Client: The site mixes exposed hydrophobic side chains with glutamines and charged residues, across helices and a loop. How can a nanobody cover the greasy parts while satisfying the polar ones? The target is a co-chaperone DjlA N-terminal domain-containing protein from Flavobacteriaceae.

Target: MKFNLAEKIAIVKAIDEVILADGYASQSELIFLSQLMEMLKFDSTLIEEARKTTGNEGLSIIKAMPDDKKKTLIVLLQEMAKADGKVDDNEIELIQQIISYIGVFRD

Starting nanobody: QVQLQESGGGLVQAGGSLRLSCAASGNVDDNYWFGWYRQAPGKEREFVAGILRGKTNYADSVKGRFTISRDNAKNTVYLQMNSLKPEDTAVYYCAALDLSTGDFYWGQGTQVTVSS

The two are predicted to dock like this:
Amino acid sequence: MKFNLAEKIAIVKAIDEVILADGYASQSELIFLSQLMEMLKFDSTLIEEARKTTGNEGLSIIKAMPDDKKKTLIVLLQEMAKADGKVDDNEIELIQQIISYIGVFRD
Amino acid sequence: QVQLQESGGGLVQAGGSLRLSCAASGNVDDNYWFGWYRQAPGKEREFVAGILRGKTNYADSVKGRFTISRDNAKNTVYLQMNSLKPEDTAVYYCAALDLSTGDFYWGQGTQVTVSS
Repeated sequence: MKFNLAEKIAIVKAIDEVILADGYASQSELIFLSQLMEMLKFDSTLIEEARKTTGNEGLSIIKAMPDDKKKTLIVLLQEMAKADGKVDDNEIELIQQIISYIGVFRD
Repeated sequence: QVQLQESGGGLVQAGGSLRLSCAASGNVDDNYWFGWYRQAPGKEREFVAGILRGKTNYADSVKGRFTISRDNAKNTVYLQMNSLKPEDTAVYYCAALDLSTGDFYWGQGTQVTVSS
């Protein structure tokens, strides 16, 4: 397992926060989250735990992750966007928001 | 491997404009996200702007003033900075992310100083 429980909750929180940033989640964004959790083999109950977590707590955990775990998350987001055969504008925008949200990679 | 080289930094008056360039060398394609970050003295590096496949996003502090763009033929990413404020003073870093590998690359940075 590359992600521990706290990391899984934080990842789900970050994506849920990005999806709801303008106060509305589109159907495609909700499908994207569900597909990501299925690919990562995250238990669906993590959504409820994520909603109990503050965005600042989630962000701090993700920023503290080693770069190889952050790389793994990015590659999985890209694989998920490619898996539906066509990357639409909403998925591209969501991926960008996740990249900017999860923080700065440093050498 | 991708190498990034920033240029275009300098000293500018408040209210002025400056355009930063980031030349990318190596094999880049449309699976590369590009972005600009900045770091002011004593502060953490913060996100400024990003571009992926023609779609852009911006930090709230720069929306409406800064524009990121990409010229695929020149393999170059630009940051047009308008209506500059003293609080925009920072070292600006170009960044690239290969979405297929998760590999992340930084440029060396370029200084932008906005005088009042």

Consultant: We can compare each trial with the baseline, the best design so far. All structures and binding effects here come from computation, not measurement. Replacements are always in the binder, which is numbered sequentially rather than by an antibody scheme.

Client: What do p.Trp33Val and p.Asp103Glu do together?

Consultant: Trp33 in CDR1 lies against target Gln96 and Ile99, hydrogen bonding to the glutamine, while Asp103 in CDR3 forms a salt bridge with target Lys71. The variant is a far poorer predicted binder, with no reliable placement on the target. Valine may be too small to replace the ring, but either replacement could be responsible.

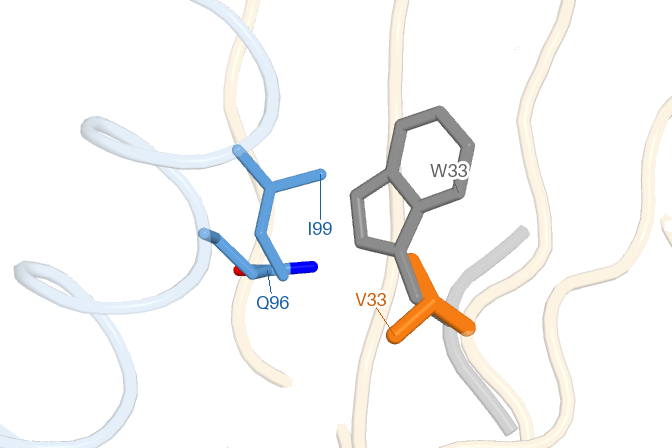
The p.Trp33Val replacement near target Gln96 and Ile99, with the old side chain gray, the new one orange and target residues blue. Each close-up shows one of several predicted models, with close polar atoms joined by dashes; the text follows the consensus of the predictions, so the two can differ.

Client: And p.Leu52Tyr?

Consultant: Leu52 in CDR2 rests against target Ile92 and Gln96. Predicted binding is essentially unchanged, so the baseline stays. Tyrosine still meets Ile92 and has a backbone hydrogen bond with Gln96, while binder Trp106 loses its bond to the target Phe105 backbone. Gains and losses may cancel.

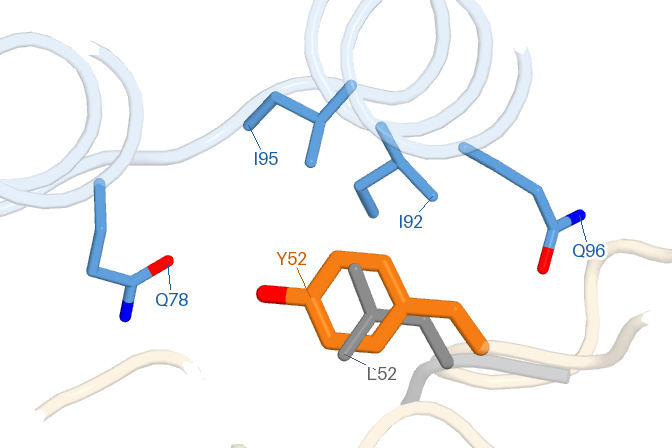
The p.Leu52Tyr replacement beside target Ile92, Ile95 and Gln96.

Client: What about p.Phe104Ser?

Consultant: The binder's Phe104, in CDR3, leans on target Phe105. The replacement is predicted to strengthen binding and enters the baseline. Serine hydrogen bonds to the Phe105 backbone. Binder Trp33 now reaches target Val104, and binder Tyr37 bonds to that valine's backbone. A small polar side chain probably lets the target loop settle closer.

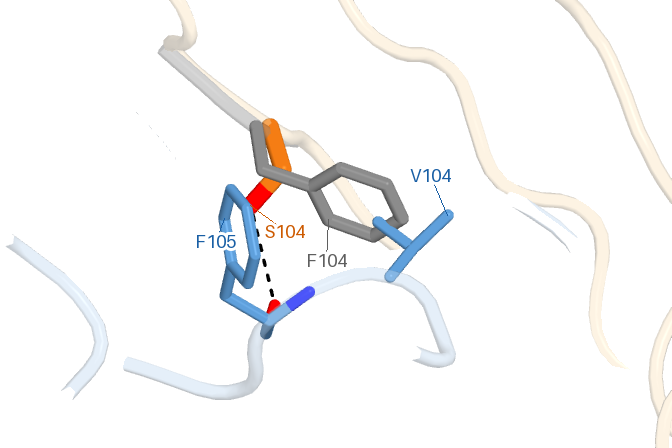
The p.Phe104Ser replacement with target Val104 and Phe105.

Client: How do p.Leu99Trp and p.Thr101Ser fare?

Consultant: In CDR3, Leu99 contacts target Gln78, and Thr101 only grazes target Lys71 and Val75. The pair is computed to be strongly unfavorable. No convincing complex emerges. Tryptophan may crowd the helix, although its effect is not separated from serine's.

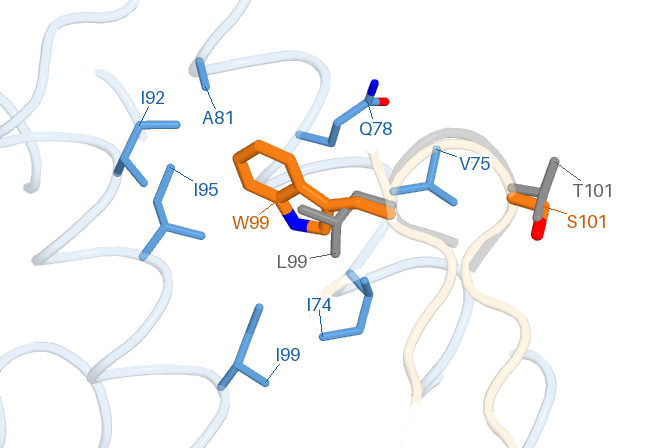
The p.Leu99Trp and p.Thr101Ser replacements near target Ile74, Val75 and Gln78.

Client: Suppose we take p.Ser100Tyr and p.Thr101Tyr.

Consultant: Both CDR3 residues skim target Val75, and Thr101 also brushes target Lys71. The modelled interface deteriorates. Tyr100 reaches target Lys82, but Tyr101 finds no steady partner, and hydrogen bonds disappear from binder Asn31 to target Gln78 and from binder Ser104 to target Phe105. Accommodating two large rings may displace those polar contacts.

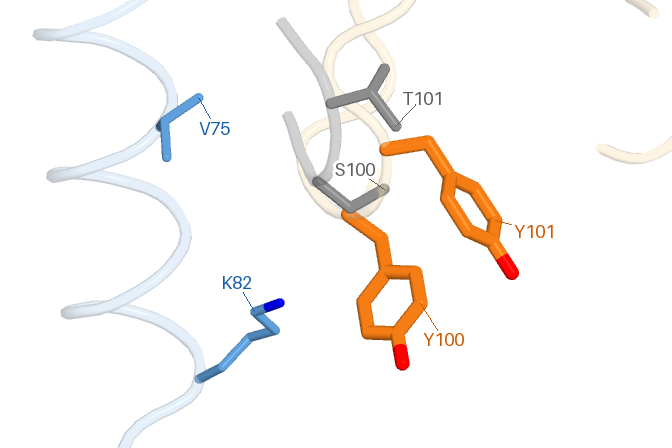
The p.Ser100Tyr and p.Thr101Tyr replacements with target Val75 and Lys82.

Client: What comes of p.Trp33Ile, p.Leu99Ile and p.Gly102Ala?

Consultant: Trp33 covers target Gln96, Ile99 and Val104, and Leu99 meets target Gln78. Gly102 in CDR3 lightly touches target Lys71, Val75 and Phe105. The combination is predicted to weaken binding greatly, and its position on the target is uncertain. Losing the aromatic ring is one plausible cause among three changes.

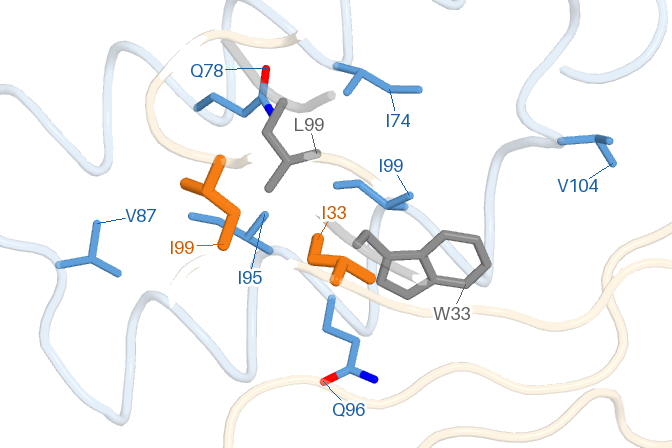
The p.Trp33Ile and p.Leu99Ile replacements near target Gln78, Gln96, Ile99 and Val104.

Client: And p.Trp33Tyr alone?

Consultant: Trp33 supplies that same packing plus its hydrogen bond to target Gln96. The result is a much poorer predicted binder. Tyrosine touches target Gln96, Ile99 and Phe105 but lacks that bond. Binder Tyr37 leaves target Val104 for Phe105, giving up its backbone bond. The loop seems to sit differently in this setting, and new contacts from binder Asn57 and Ala95 apparently do not compensate.

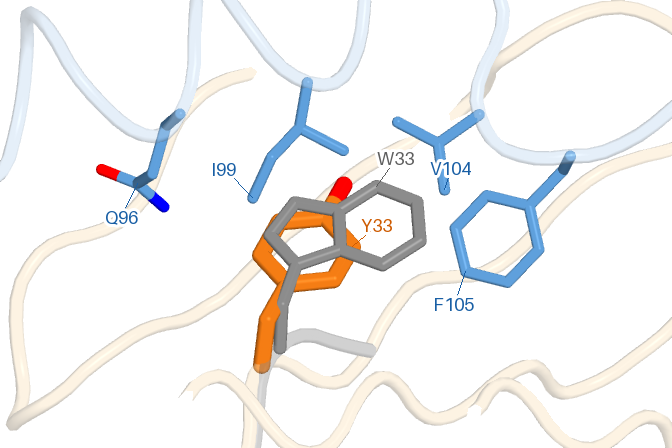
The p.Trp33Tyr replacement among target Gln96, Ile99, Val104 and Phe105.

Client: What of p.Trp33Ile, p.Leu52Tyr and p.Leu99Ile?

Consultant: Trp33 spans target Gln96, Ile99 and Val104, Leu52 meets target Ile92 and Gln96, and Leu99 meets target Gln78. This set is computed to be highly unfavorable. With no dependable arrangement, contacts cannot explain it, though it shares both isoleucines with an earlier unfavorable trial.

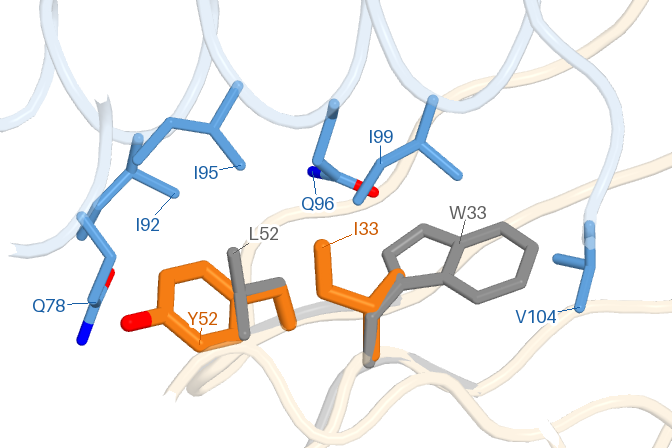
The p.Trp33Ile and p.Leu52Tyr replacements, laid onto the earlier design's pose, near target Ile92, Gln96 and Ile99.

Client: How about p.Leu99Glu, p.Ser100Tyr and p.Asp103Ile?

Consultant: These CDR3 residues respectively contact target Gln78, graze Val75 and pair with Lys71. The modelled interface deteriorates sharply, leaving no credible docking. Placing a carboxylate near hydrophobic helix residues could be costly, but the trial does not isolate that.

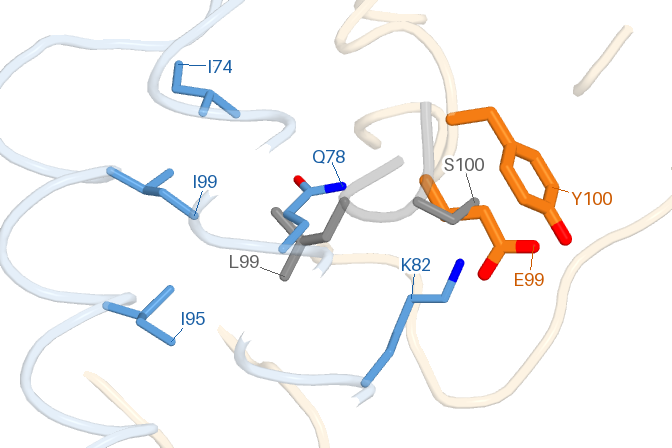
The p.Leu99Glu and p.Ser100Tyr replacements near target Ile74, Gln78 and Lys82.

Client: What happens with p.Thr101Lys, p.Asp103Phe and p.Ser104Ala?

Consultant: Thr101 skims target Lys71 and Val75, Asp103 pairs with that lysine, and Ser104 bonds to the target Phe105 backbone. Together the replacements are predicted to weaken binding substantially. Lys101 just brushes Val75, Phe103 has no lasting contact, and Ala104 touches Phe105 without the hydrogen bond. Two polar interactions are traded for little, which probably explains the loss.

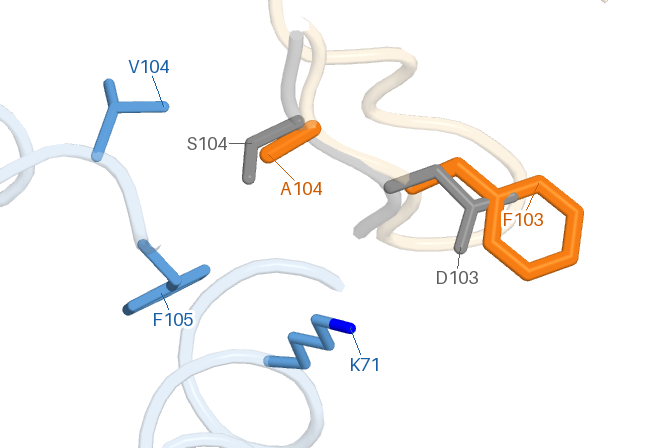
The p.Ser104Ala and p.Asp103Phe replacements with target Lys71, Val104 and Phe105.

Client: And p.Trp33Phe with p.Lys55Arg?

Consultant: Trp33 bonds to target Gln96 and covers Ile99 and Val104. Lys55 in CDR2 forms a salt bridge with target Asp89, lies along Ile92 and has a backbone bond with Gln96. This is a far poorer predicted binder, without a trustworthy bound structure. Phenylalanine's ring lacks a hydrogen bond donor and arginine reshapes the charged tip, so either may matter.

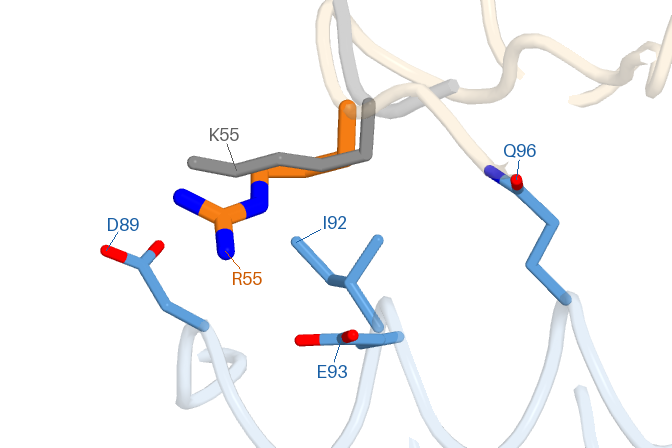
The p.Lys55Arg replacement beside target Asp89, Ile92, Glu93 and Gln96.

Client: What do p.Trp33Tyr, p.Leu52Tyr and p.Leu99Thr give?

Consultant: Trp33 again starts on target Gln96, Ile99 and Val104, Leu52 on target Ile92 and Gln96, and Leu99 on target Gln78. The modelled interface improves greatly, and all three join the baseline. Tyr33 keeps Ile99 and Val104 and hydrogen bonds to target Ser100. Tyr52 adds target Ile95, and Thr99 adds target Ile74. Packing grows elsewhere too, although two CDR2 backbone bonds with Gln96 and the salt bridge to target Lys71 vanish.

Neither tyrosine helps alone, so the replacements appear to depend on each other. Perhaps the smaller threonine lets both rings seat differently, but it is never tried by itself.

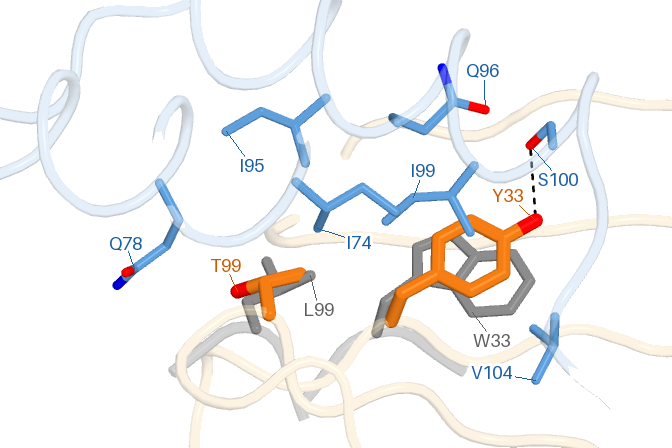
The p.Trp33Tyr and p.Leu99Thr replacements with target Ile74, Gln78, Ile99 and Ser100.

Client: How do p.Asn57Asp, p.Ala95Lys and p.Thr101Ile compare with that?

Consultant: Asn57 in CDR2 sits against target Gln96 and Ser100. In CDR3, Ala95 touches target Val104 and Thr101 grazes target Val75. The set is computed to be very unfavorable, and no clear binding geometry remains. New charges at two packed, neutral positions may be hard to bury.

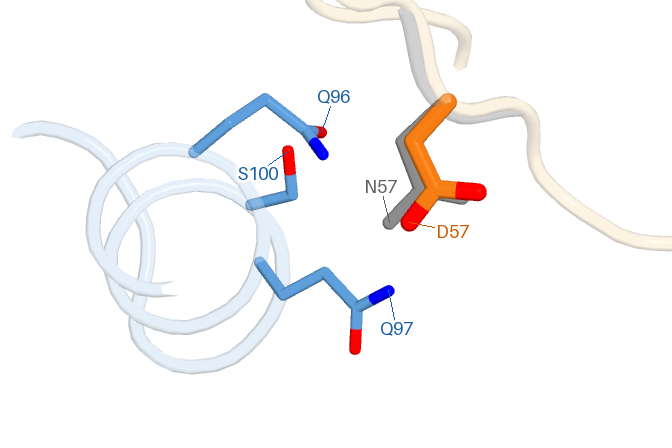
The p.Asn57Asp replacement, laid onto the earlier design's pose, near target Gln96, Gln97 and Ser100.

Client: What about p.Arg53Ile and p.Gly102Ala?

Consultant: Arg53 in CDR2 contacts target Val87 and Ile92, close to the like charge of target Lys82. Gly102 scarcely meets target Lys71, Val75 and Phe105. The variant is a better predicted binder and becomes the baseline. Ile53 retains Ile92 and Ala102 rests on Lys71, while binder Tyr33 and Lys55 gain packing with target Ser100 and Glu93, respectively. Relief of repulsion, the added methyl group or both may contribute.

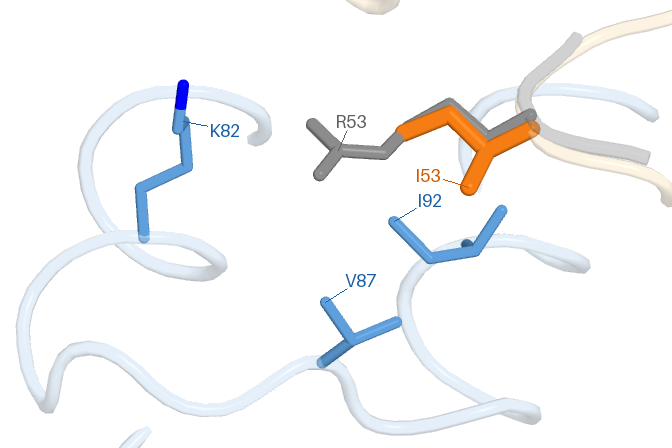
The p.Arg53Ile replacement with target Lys82, Val87 and Ile92.

Client: And p.Tyr33Ile with p.Lys55Phe?

Consultant: Tyr33 bonds to target Ser100 and covers Ile99 and Val104. Lys55 pairs with target Asp89 and runs along Ile92, Glu93 and Gln96. These replacements are predicted to weaken binding severely, yielding no well-defined complex. Neither new side chain can make its predecessor's polar interaction, which may be why.

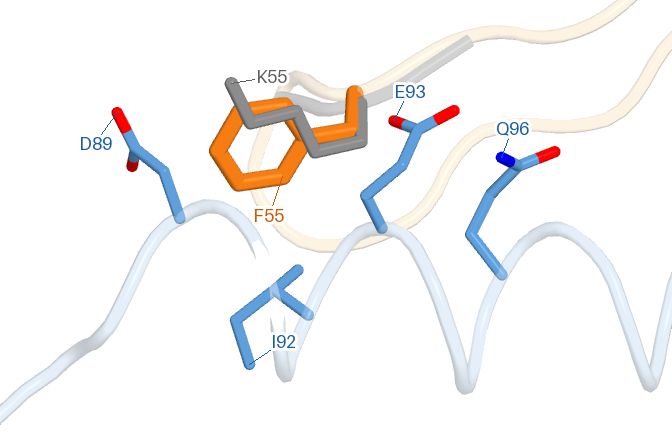
The p.Lys55Phe replacement, laid onto the earlier design's pose, near target Asp89, Ile92, Glu93 and Gln96.

Client: What does p.Tyr33Met do?

Consultant: Tyr33 lies across target Ile99, Ser100 and Val104, bonded to the serine. The modelled interface deteriorates drastically, so the baseline stands. The variant has no reliable placement, suggesting that a flexible hydrophobic chain cannot stand in for a ring bearing a polar group.

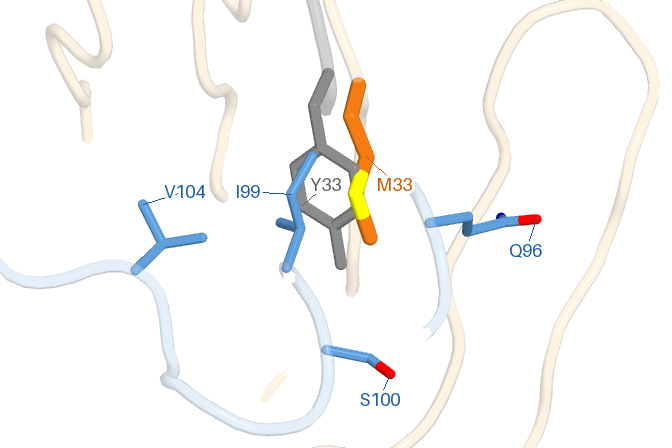
The p.Tyr33Met replacement near target Gln96, Ile99, Ser100 and Val104.

Client: Which design comes out best overall?

Consultant: The one carrying p.Trp33Tyr, p.Leu52Tyr, p.Arg53Ile, p.Leu99Thr, p.Gly102Ala and p.Phe104Ser. It is a far better predicted binder than the start, with a confidently modelled interface.

Final sequence: QVQLQESGGGLVQAGGSLRLSCAASGNVDDNYYFGWYRQAPGKEREFVAGIYIGKTNYADSVKGRFTISRDNAKNTVYLQMNSLKPEDTAVYYCAALDTSTADSYWGQGTQVTVSS

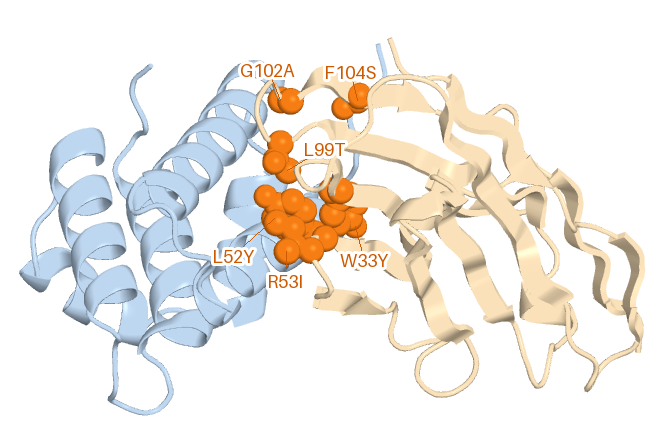
The whole final complex, with the target pale blue, the binder pale orange and side chains that differ from the start as orange spheres.

Client: So what does this target want from a binder?

Consultant: The predictions favor hydrophobic coverage held by well-placed polar groups. Over target Ile99 and Val104, binder position 33 does best with an aromatic side chain that makes a hydrogen bond. Tyrosine is favored there in the company of Tyr52 and Thr99, but not alone. Binder Tyr52 and Ile53 cover target Ile92, Thr99 meets target Ile74 and Gln78, and Lys55 pairs with target Asp89.

At the target's Val104 and Phe105, the models favor packing from binder Ala95 and Leu97, with hydrogen bonds to the target backbone from a small Ser104 and framework Tyr37 and Trp106. The salt bridge to target Lys71 appears dispensable in the final arrangement.

The predictions argue against nonaromatic side chains at binder position 33. More tentatively, because these replacements come in groups, they disfavor replacing Lys55, adding large rings at binder positions 99 to 101, and putting charges at binder positions 57, 95 or 99.